# A minibinder along the helices and loops of a DUF7673 protein

A leucine on the target's first helix sat amid side chains from both helices of a 79-residue minibinder. The target was a DUF7673 domain-containing protein from Pseudomonadaceae.

Target sequence: MQANKCITDELNRLAVEEAERPYIRAAGVEALRRLVPVAQRDSGQSGVIARFLLSLYNGRAYPFSLTDLRGIDSALWDDCLAVLRLDRRPEQEVHQYIENGDVIWEGFKTVWRAWHTQYN

Starting binder: NEADLFSRAQLAENIPKIEFILANSRPRLGALKAAGKKDREKGQPRAEQEENAAEYARVAKRFAYLEKLLRLFREKLAQ

The predicted pose of the binder on its target:
């Protein structure tokens, strides 16, 4: 294998990754903006999404079971994936993309505590 | 010298790629540094701090390699 081909292939791969970031960011932020209002509702899916979003803020304090995503609508599931793609290479805290995010995520902690108390 | 492996056309083609990668990598490196500082200030477990430091080191090493490559490519093309 030619050594310059190895270097060129690596540069091409890295350039593609960097070129994709604006699109991943835009899609992830829009997905997050759709998920937050759903998470704030009082439905069965709302609790799952709230706990998912909270775990991205602090997964050690608020662990989340990935199999709980099996129960949400497919469009919401796709939005969760888009947020995961965004947060795979974090640029800021997830709640910082959302106006009043600090207050909203404090509300998600209340949802988590109620859920945690119910099942423990 | 890695630049010796490339024709002048290849050097000219790859220099903008390296420049593009470096320009977009700087925010990532800053974000990892800021995250590491935050973890230390919050007293996160040693294992978590070591994971963050390892990721920073990997990204920083790639950044340094690309800066070296860019310098070598620019020097060779200028000859």
């Amino acid at each position: 294998m030619q050594a310059n081909k190895c270097i060129t292939d690596e540069l091409n791969r890295l350039a593609v990754e960097e070129a994709e970031r604006p699109y991943i960011r835009a899609a992830g932020v829009e997905a997050l903006r759709r998920l937050v209002p759903v998470a704030q509702r009082d439905s069965g899916q709302s609790g799952v999404i709230a706990r998912f979003l909270l775990s991205l803020y602090n997964g050690r304090a608020y662990p989340f079971s990935l199999t709980d995503l099996r129960g949400i609508d497919s469009a919401l599931w796709d939005d969760c994936l888009a947020v995961l793609r965004l947060d795979r290479r974090p640029e800021q805290e997830v709640h910082q993309y959302i106006e009043n995010g600090d207050v909203i995520w404090e509300g998600f902690k209340t949802v988590w505590r109620a859920w945690h108390t119910q099942y423990n | 010298n890695e630049a010796d492996l490339f024709s002048r056309a290849q050097l000219a083609e790859n220099i903008p790629k390296i420049e593009f990668i470096l320009a977009n990598s700087r925010p990532r490196l800053g974000a990892l540094k800021a995250a590491g500082k935050k973890d230390r200030e919050k007293g996160q477990p040693r294992a978590e701090q070591e994971e963050n430091a390892a990721e920073y080191a990997r990204v920083a090493k790639r950044f340094a390699y690309l800066e070296k490559l860019l310098r070598l490519f620019r020097e060779k093309l200028a000859q």

All structures and outcomes were computed rather than measured, with each swap's effect inferred from how a structure predictor rated the interface. Each step began from the working design, the best so far, and only beneficial steps were carried forward. Residues belong to the binder unless assigned to the target.

## The face against the target's first helix

Step 1 made F20->W/R28->E/L69->E. F20 had rested on target A15, E18 and A19, R28 on target R89, and L69 on that leucine, target L11. The set was predicted to be strongly deleterious. No reliable pose emerged. Extra bulk at 20 or charge beside a leucine could have been responsible.

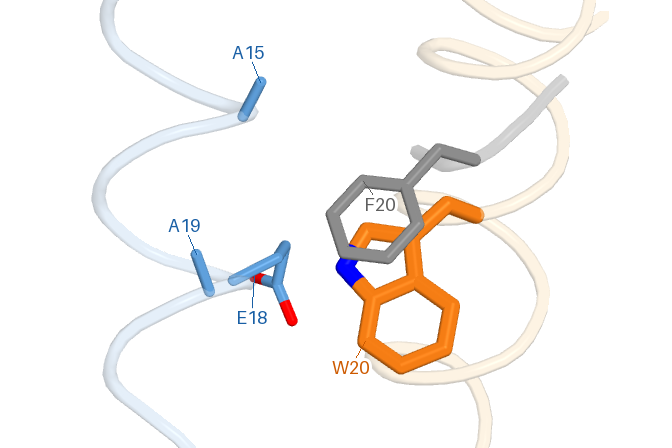
F20->W beside target A15, E18 and A19, with the old side chain gray, the new one orange and target residues blue. Here and below, any dashes link polar atoms that lie close in one sampled model; the text goes by what most predictions agree on, which may be fewer bonds.

Step 2, Y65->S, replaced a tyrosine that grazed target I7. It was predicted to be neutral. Serine made no lasting contact, suggesting that the ring had contributed little.

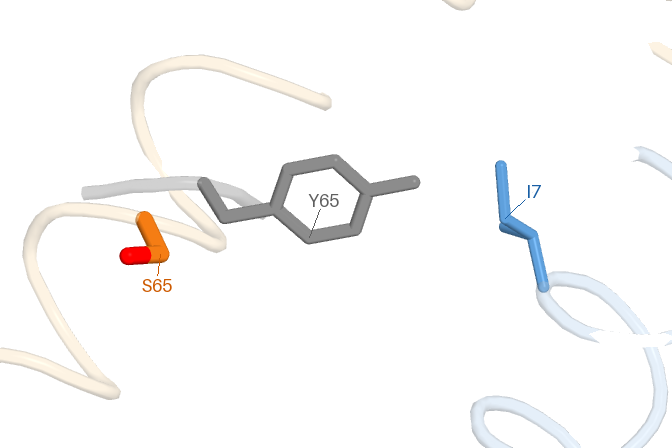
Y65->S near target I7.

Step 3 combined K17->R/F20->T/R62->W. K17 had hydrogen-bonded to target N12, F20 had covered target A15, E18 and A19, and R62 had leaned on target L14. The swaps were predicted to destabilize the complex severely. Without a dependable pose, contacts could not identify the cause.

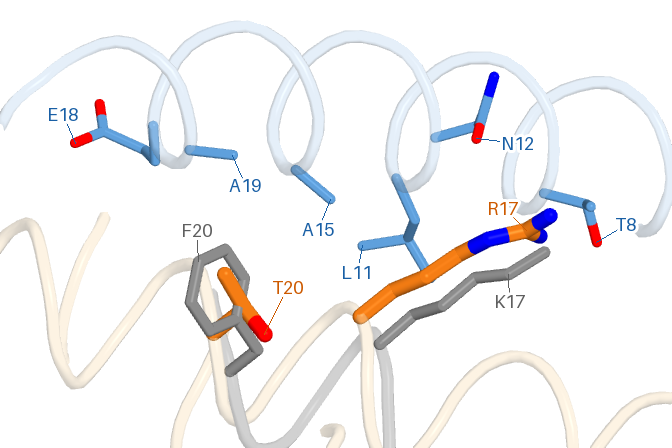
K17->R/F20->T with target N12, A15, E18 and A19.

In step 4, F6->T/N14->Y/F20->L changed the residues lying on target N4 and I7, target L11, and the target A15 patch, respectively. The predicted effect was highly deleterious. Y14 reached target T8 and L11, but T6 lost its contacts and L20 no longer met target A15. Losing the phenylalanines' broad surfaces plausibly thinned the packing.

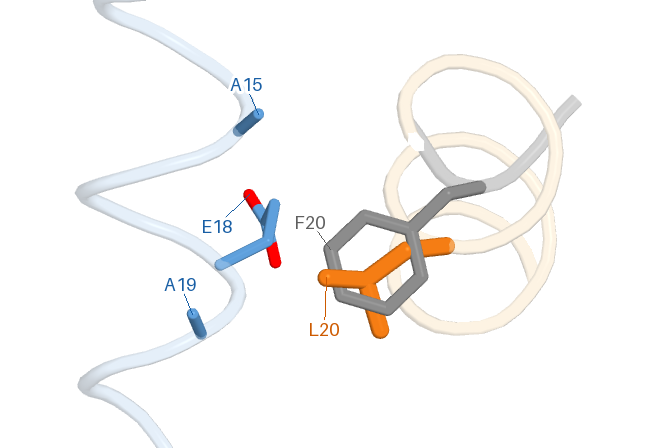
F20->L against target A15, E18 and A19.

Step 5, R28->S, removed a positive charge lying against target R89. The swap was predicted to be neutral. Serine hydrogen-bonded to that arginine, and A31 gained contact with target E91. Relief from repulsion may have been small, or offset by losing the long side chain.

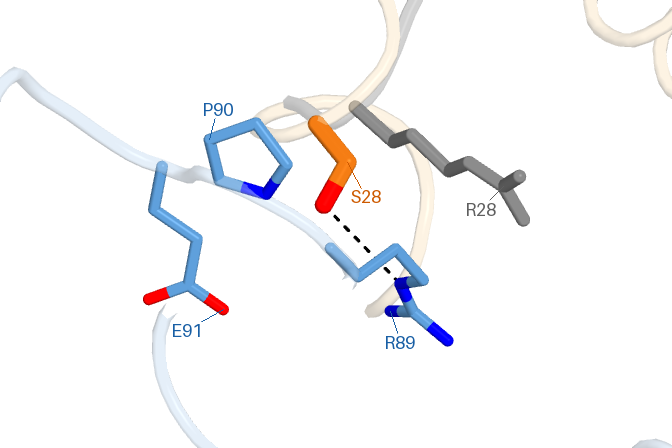
R28->S beside target R89, P90 and E91.

## Around target L11, L14 and A15

Step 6 made F20->V/I21->A/K38->M. F20 had covered the target A15 patch, I21 had nestled among target L11, L14 and A15, and K38 had no consistent partner. Marked destabilization was predicted, and the binder could not be placed reliably. Shrinking adjacent hydrophobic residues probably removed important packing.

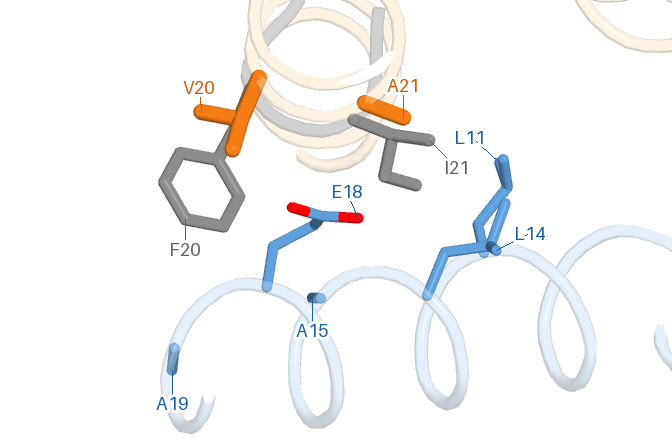
F20->V/I21->A over target L11, L14, A15, E18 and A19.

Step 7, I21->R, changed only the isoleucine among target L11, L14 and A15. This was predicted to be strongly deleterious, and no trustworthy pose remained. Burying a charge costs favorable interactions with water, which this nonpolar patch probably could not repay.

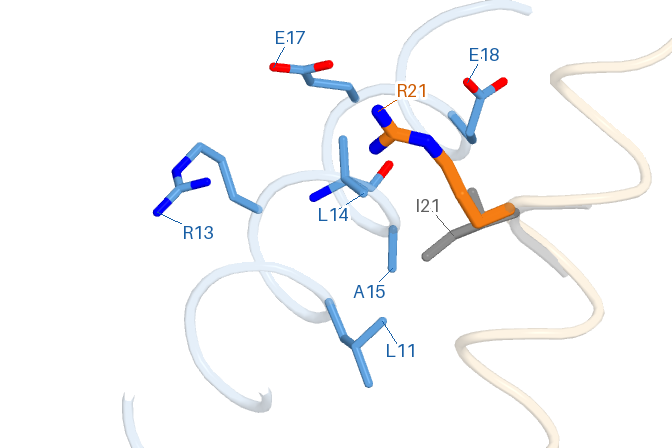
I21->R laid onto the earlier pose, near target L11, L14 and A15.

Step 8, K17->I/I18->L/I21->R, paired that swap with changes to K17, bonded to target N12, and I18, resting on target L11. It too was predicted to destabilize the complex greatly, leaving its geometry uncertain. Arginine at 21 had sufficed for such a loss, so the other swaps could not be judged.

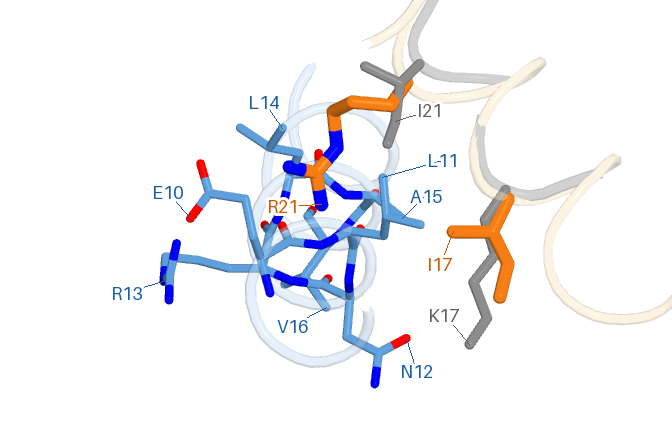
K17->I/I21->R overlaid on the earlier pose, with target L11, N12, L14 and A15.

Step 9, I21->Y, offered an aromatic ring to the patch of target L11, L14 and A15. It was predicted to be deleterious, though less so than arginine. Tyrosine touched target L14 and E18 but left target L11 and A15, suggesting a poor fit to the space isoleucine had filled.

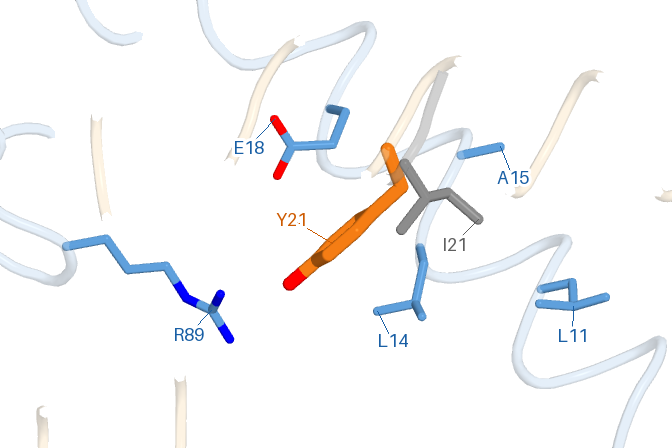
I21->Y among target L11, L14, A15 and E18.

## The binder's N-terminal loop and helix 1

Step 10 made L5->N/R28->E/E48->L. L5 had contacted target A3 and N4, R28 had adjoined target R89, and E48 had brushed target R60. The combination was predicted to be neutral. N5 kept the backbone hydrogen bond to target N4, and E28 formed a salt bridge with target R89. That pair brought no evident net gain, perhaps because water competes well for exposed charges.

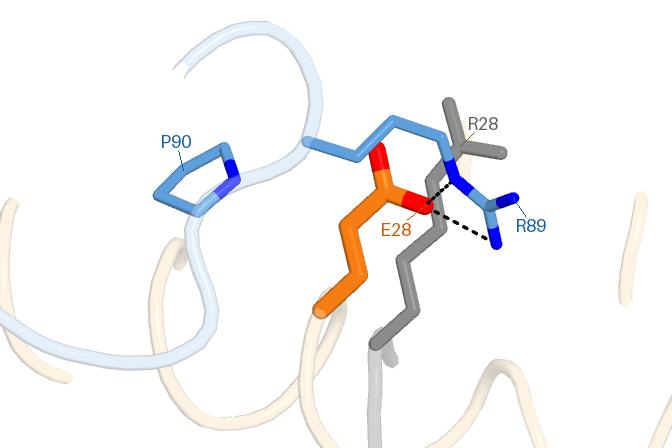
R28->E beside target R89 and P90.

Step 11 introduced F6->M/K17->V/I21->E. F6 had touched target N4 and I7, K17 target N12, and I21 the target's leucine patch. A large destabilization was predicted, with no credible pose. Negative charge at 21 seemed as unsuitable as positive, although the accompanying swaps may have contributed.

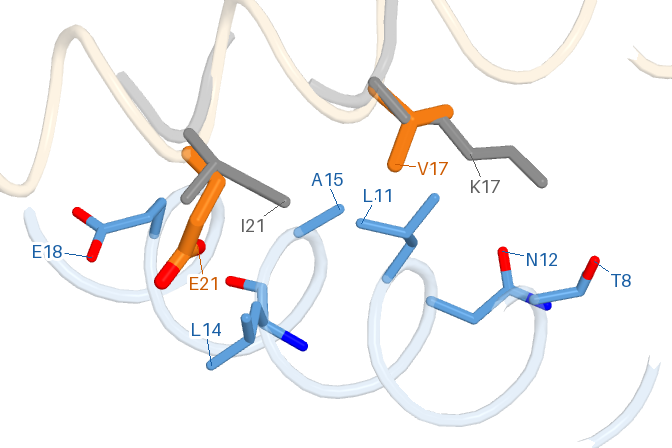
K17->V/I21->E placed on the earlier pose, near target L11, N12, L14 and A15.

Step 12 was L5->G/Q10->E/N14->L. L5 had met target A3 and N4, Q10 had skimmed target N4, and N14 had lain on target L11. Predicted stability was essentially unchanged. Glycine preserved the backbone bond to target N4, which needs no side chain, and the new leucine still met target L11, so the useful contacts apparently survived.

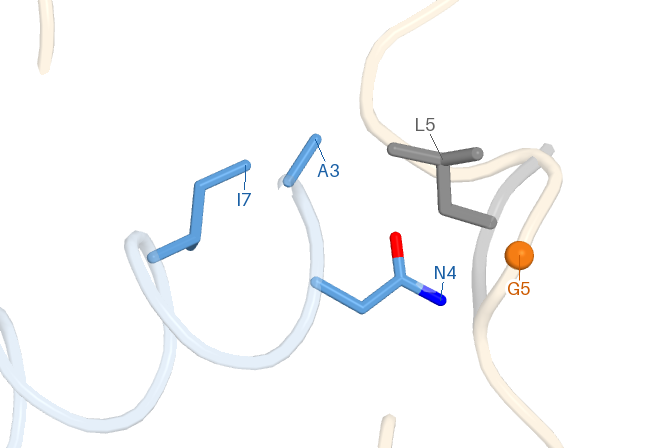
L5->G near target A3, N4 and I7.

In step 13, N14->F/N24->E/R28->K altered residues touching target L11, E18 and R89, respectively. The set was predicted to be severely deleterious and gave no reliable arrangement. Crowding at 14 or repulsion between E24 and target E18 was plausible, but neither was isolated.

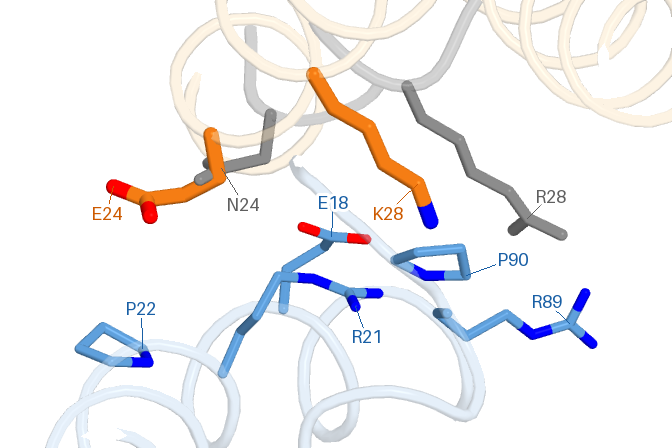
N24->E/R28->K with target E18, R21 and R89.

Step 14, S25->G, removed a side chain in marginal contact with target E18. The prediction was neutral. Glycine remained peripheral, while E55 gained a salt bridge to target R89 and R28 approached the like-charged target R21, changes that may have offset each other.

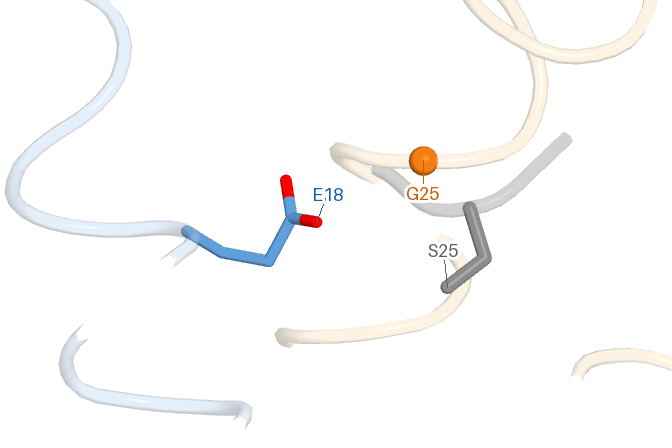
S25->G next to target E18.

## Binder helix 2 and the target's loops

Step 15, L66->F, enlarged a residue resting on target L14. It was predicted to destabilize the complex. Phenylalanine reached target L11 as well, but L69 lost its own contact there. The ring seemingly displaced a neighbor from an already filled space.

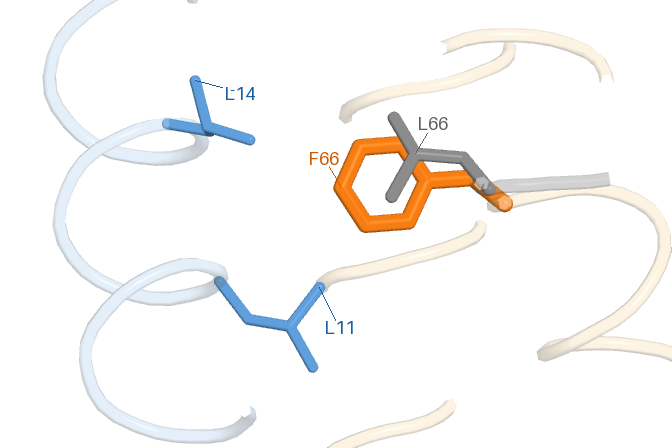
L66->F against target L11 and L14.

Step 16 made K17->S/I21->Y/L66->E, where K17 had bonded to target N12 and both I21 and L66 had met the target's leucine patch. It was predicted to be deleterious. The binder adopted a different pose, with S17 bonding to target E106 and R113, Y21 against target T110, and E66 paired with target R113. The altered face probably no longer matched its original patch.

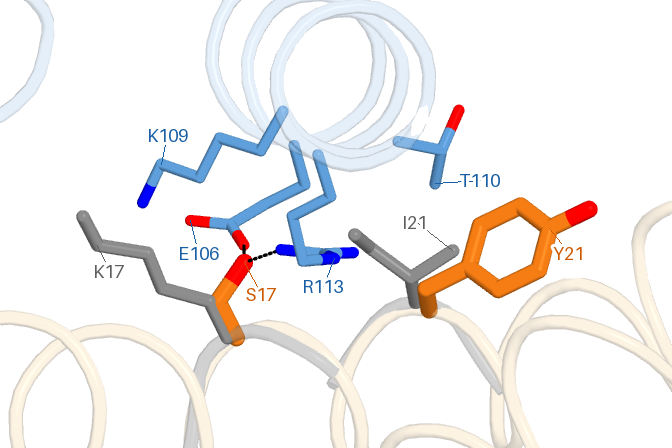
K17->S/I21->Y near target E106, T110 and R113, with the old binder laid onto the new pose.

Step 17 applied A31->L/D39->L/R62->Q to what was still the starting sequence. A31 and D39 had lacked steady partners, while R62 had leaned on target L14. The set was predicted to be beneficial and became the working design. L31 reached target E91, Q62 retained target L14, and L39 still had no regular contact. Added packing at 31 may have helped, but no swap was tested alone.

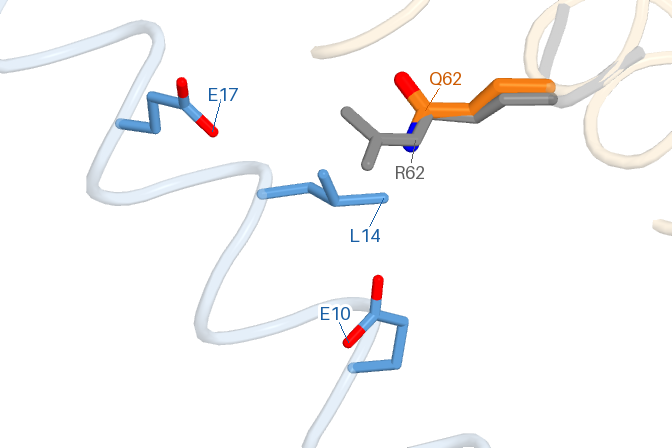
R62->Q beside target E10, L14 and E17.

Step 18, E51->K, reversed a charge that had formed a salt bridge with target R60. It was predicted to stabilize the complex greatly and was carried forward. The pose shifted, with K51 forming a salt bridge to target E93 and hydrogen bonds to the backbone of target L56 and Y57. R28 moved from target R89 toward target R21 and E91. Lysine likely suited this site because its ammonium group could engage both a carboxylate and backbone carbonyls.

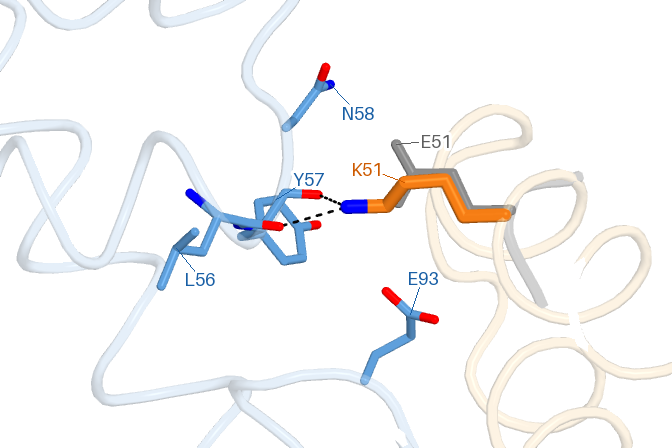
E51->K with target L56, Y57 and E93, the old binder overlaid on the new pose.

Step 19 made E2->V/L31->Q/E48->V. E2 had rested on target I7, L31 on target E91, and E48 on target Y57, close to the like charge of target E93. The swaps were predicted to be beneficial and were kept. V48 lay against target Y57 and N58, Q31 retained target E91, and V2 only grazed target I7. R28 also gained hydrogen bonds to the backbone of target R89 and P90. Trading repulsion for nonpolar packing at 48 was a plausible, though unisolated, cause.

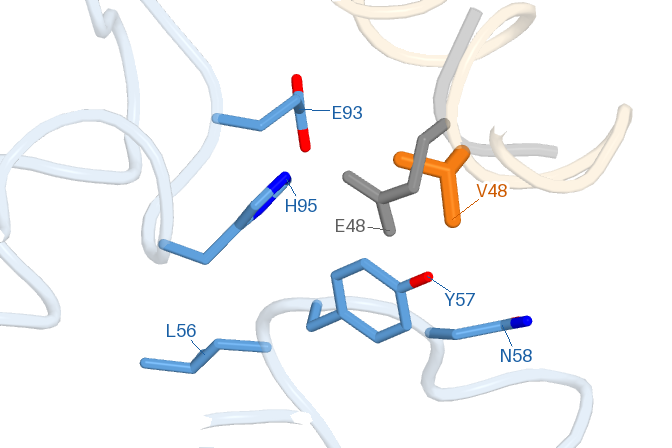
E48->V among target Y57, N58 and E93.

## The whole interface

The best design carried E2->V/A31->Q/D39->L/E48->V/E51->K/R62->Q. Together these were predicted to stabilize the complex greatly relative to the start, and the interface was modelled with confidence.

Best design: NVADLFSRAQLAENIPKIEFILANSRPRLGQLKAAGKKLREKGQPRAVQEKNAAEYARVAKQFAYLEKLLRLFREKLAQ

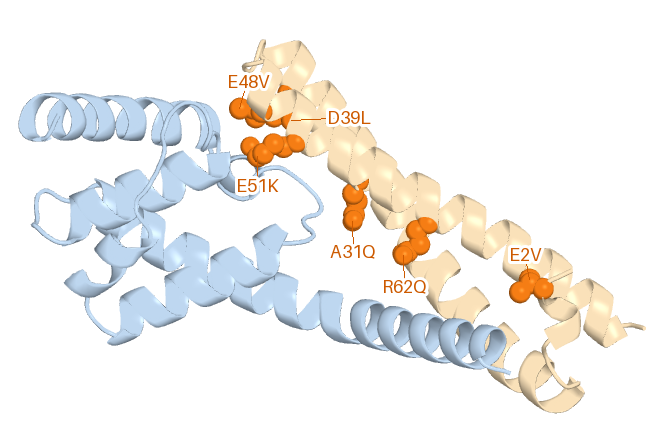
The whole final complex, with the target pale blue, the binder pale orange and side chains that differ from the start as orange spheres.

The predictions favored a closely fitted hydrophobic face against target L11, L14 and A15. Isoleucine at 21 and leucine at 66 outperformed aromatic replacements. Phenylalanine at 20 also seemed worth keeping, although it was only ever changed alongside other residues. Positions 5, 25, 28 and 65 tolerated smaller side chains.

Near target Y57 and E93, the predictions favored lysine at 51 and, less certainly, a small nonpolar residue at 48. They argued against charge at 21, extra bulk over the target's leucines, and acidic side chains facing target E93.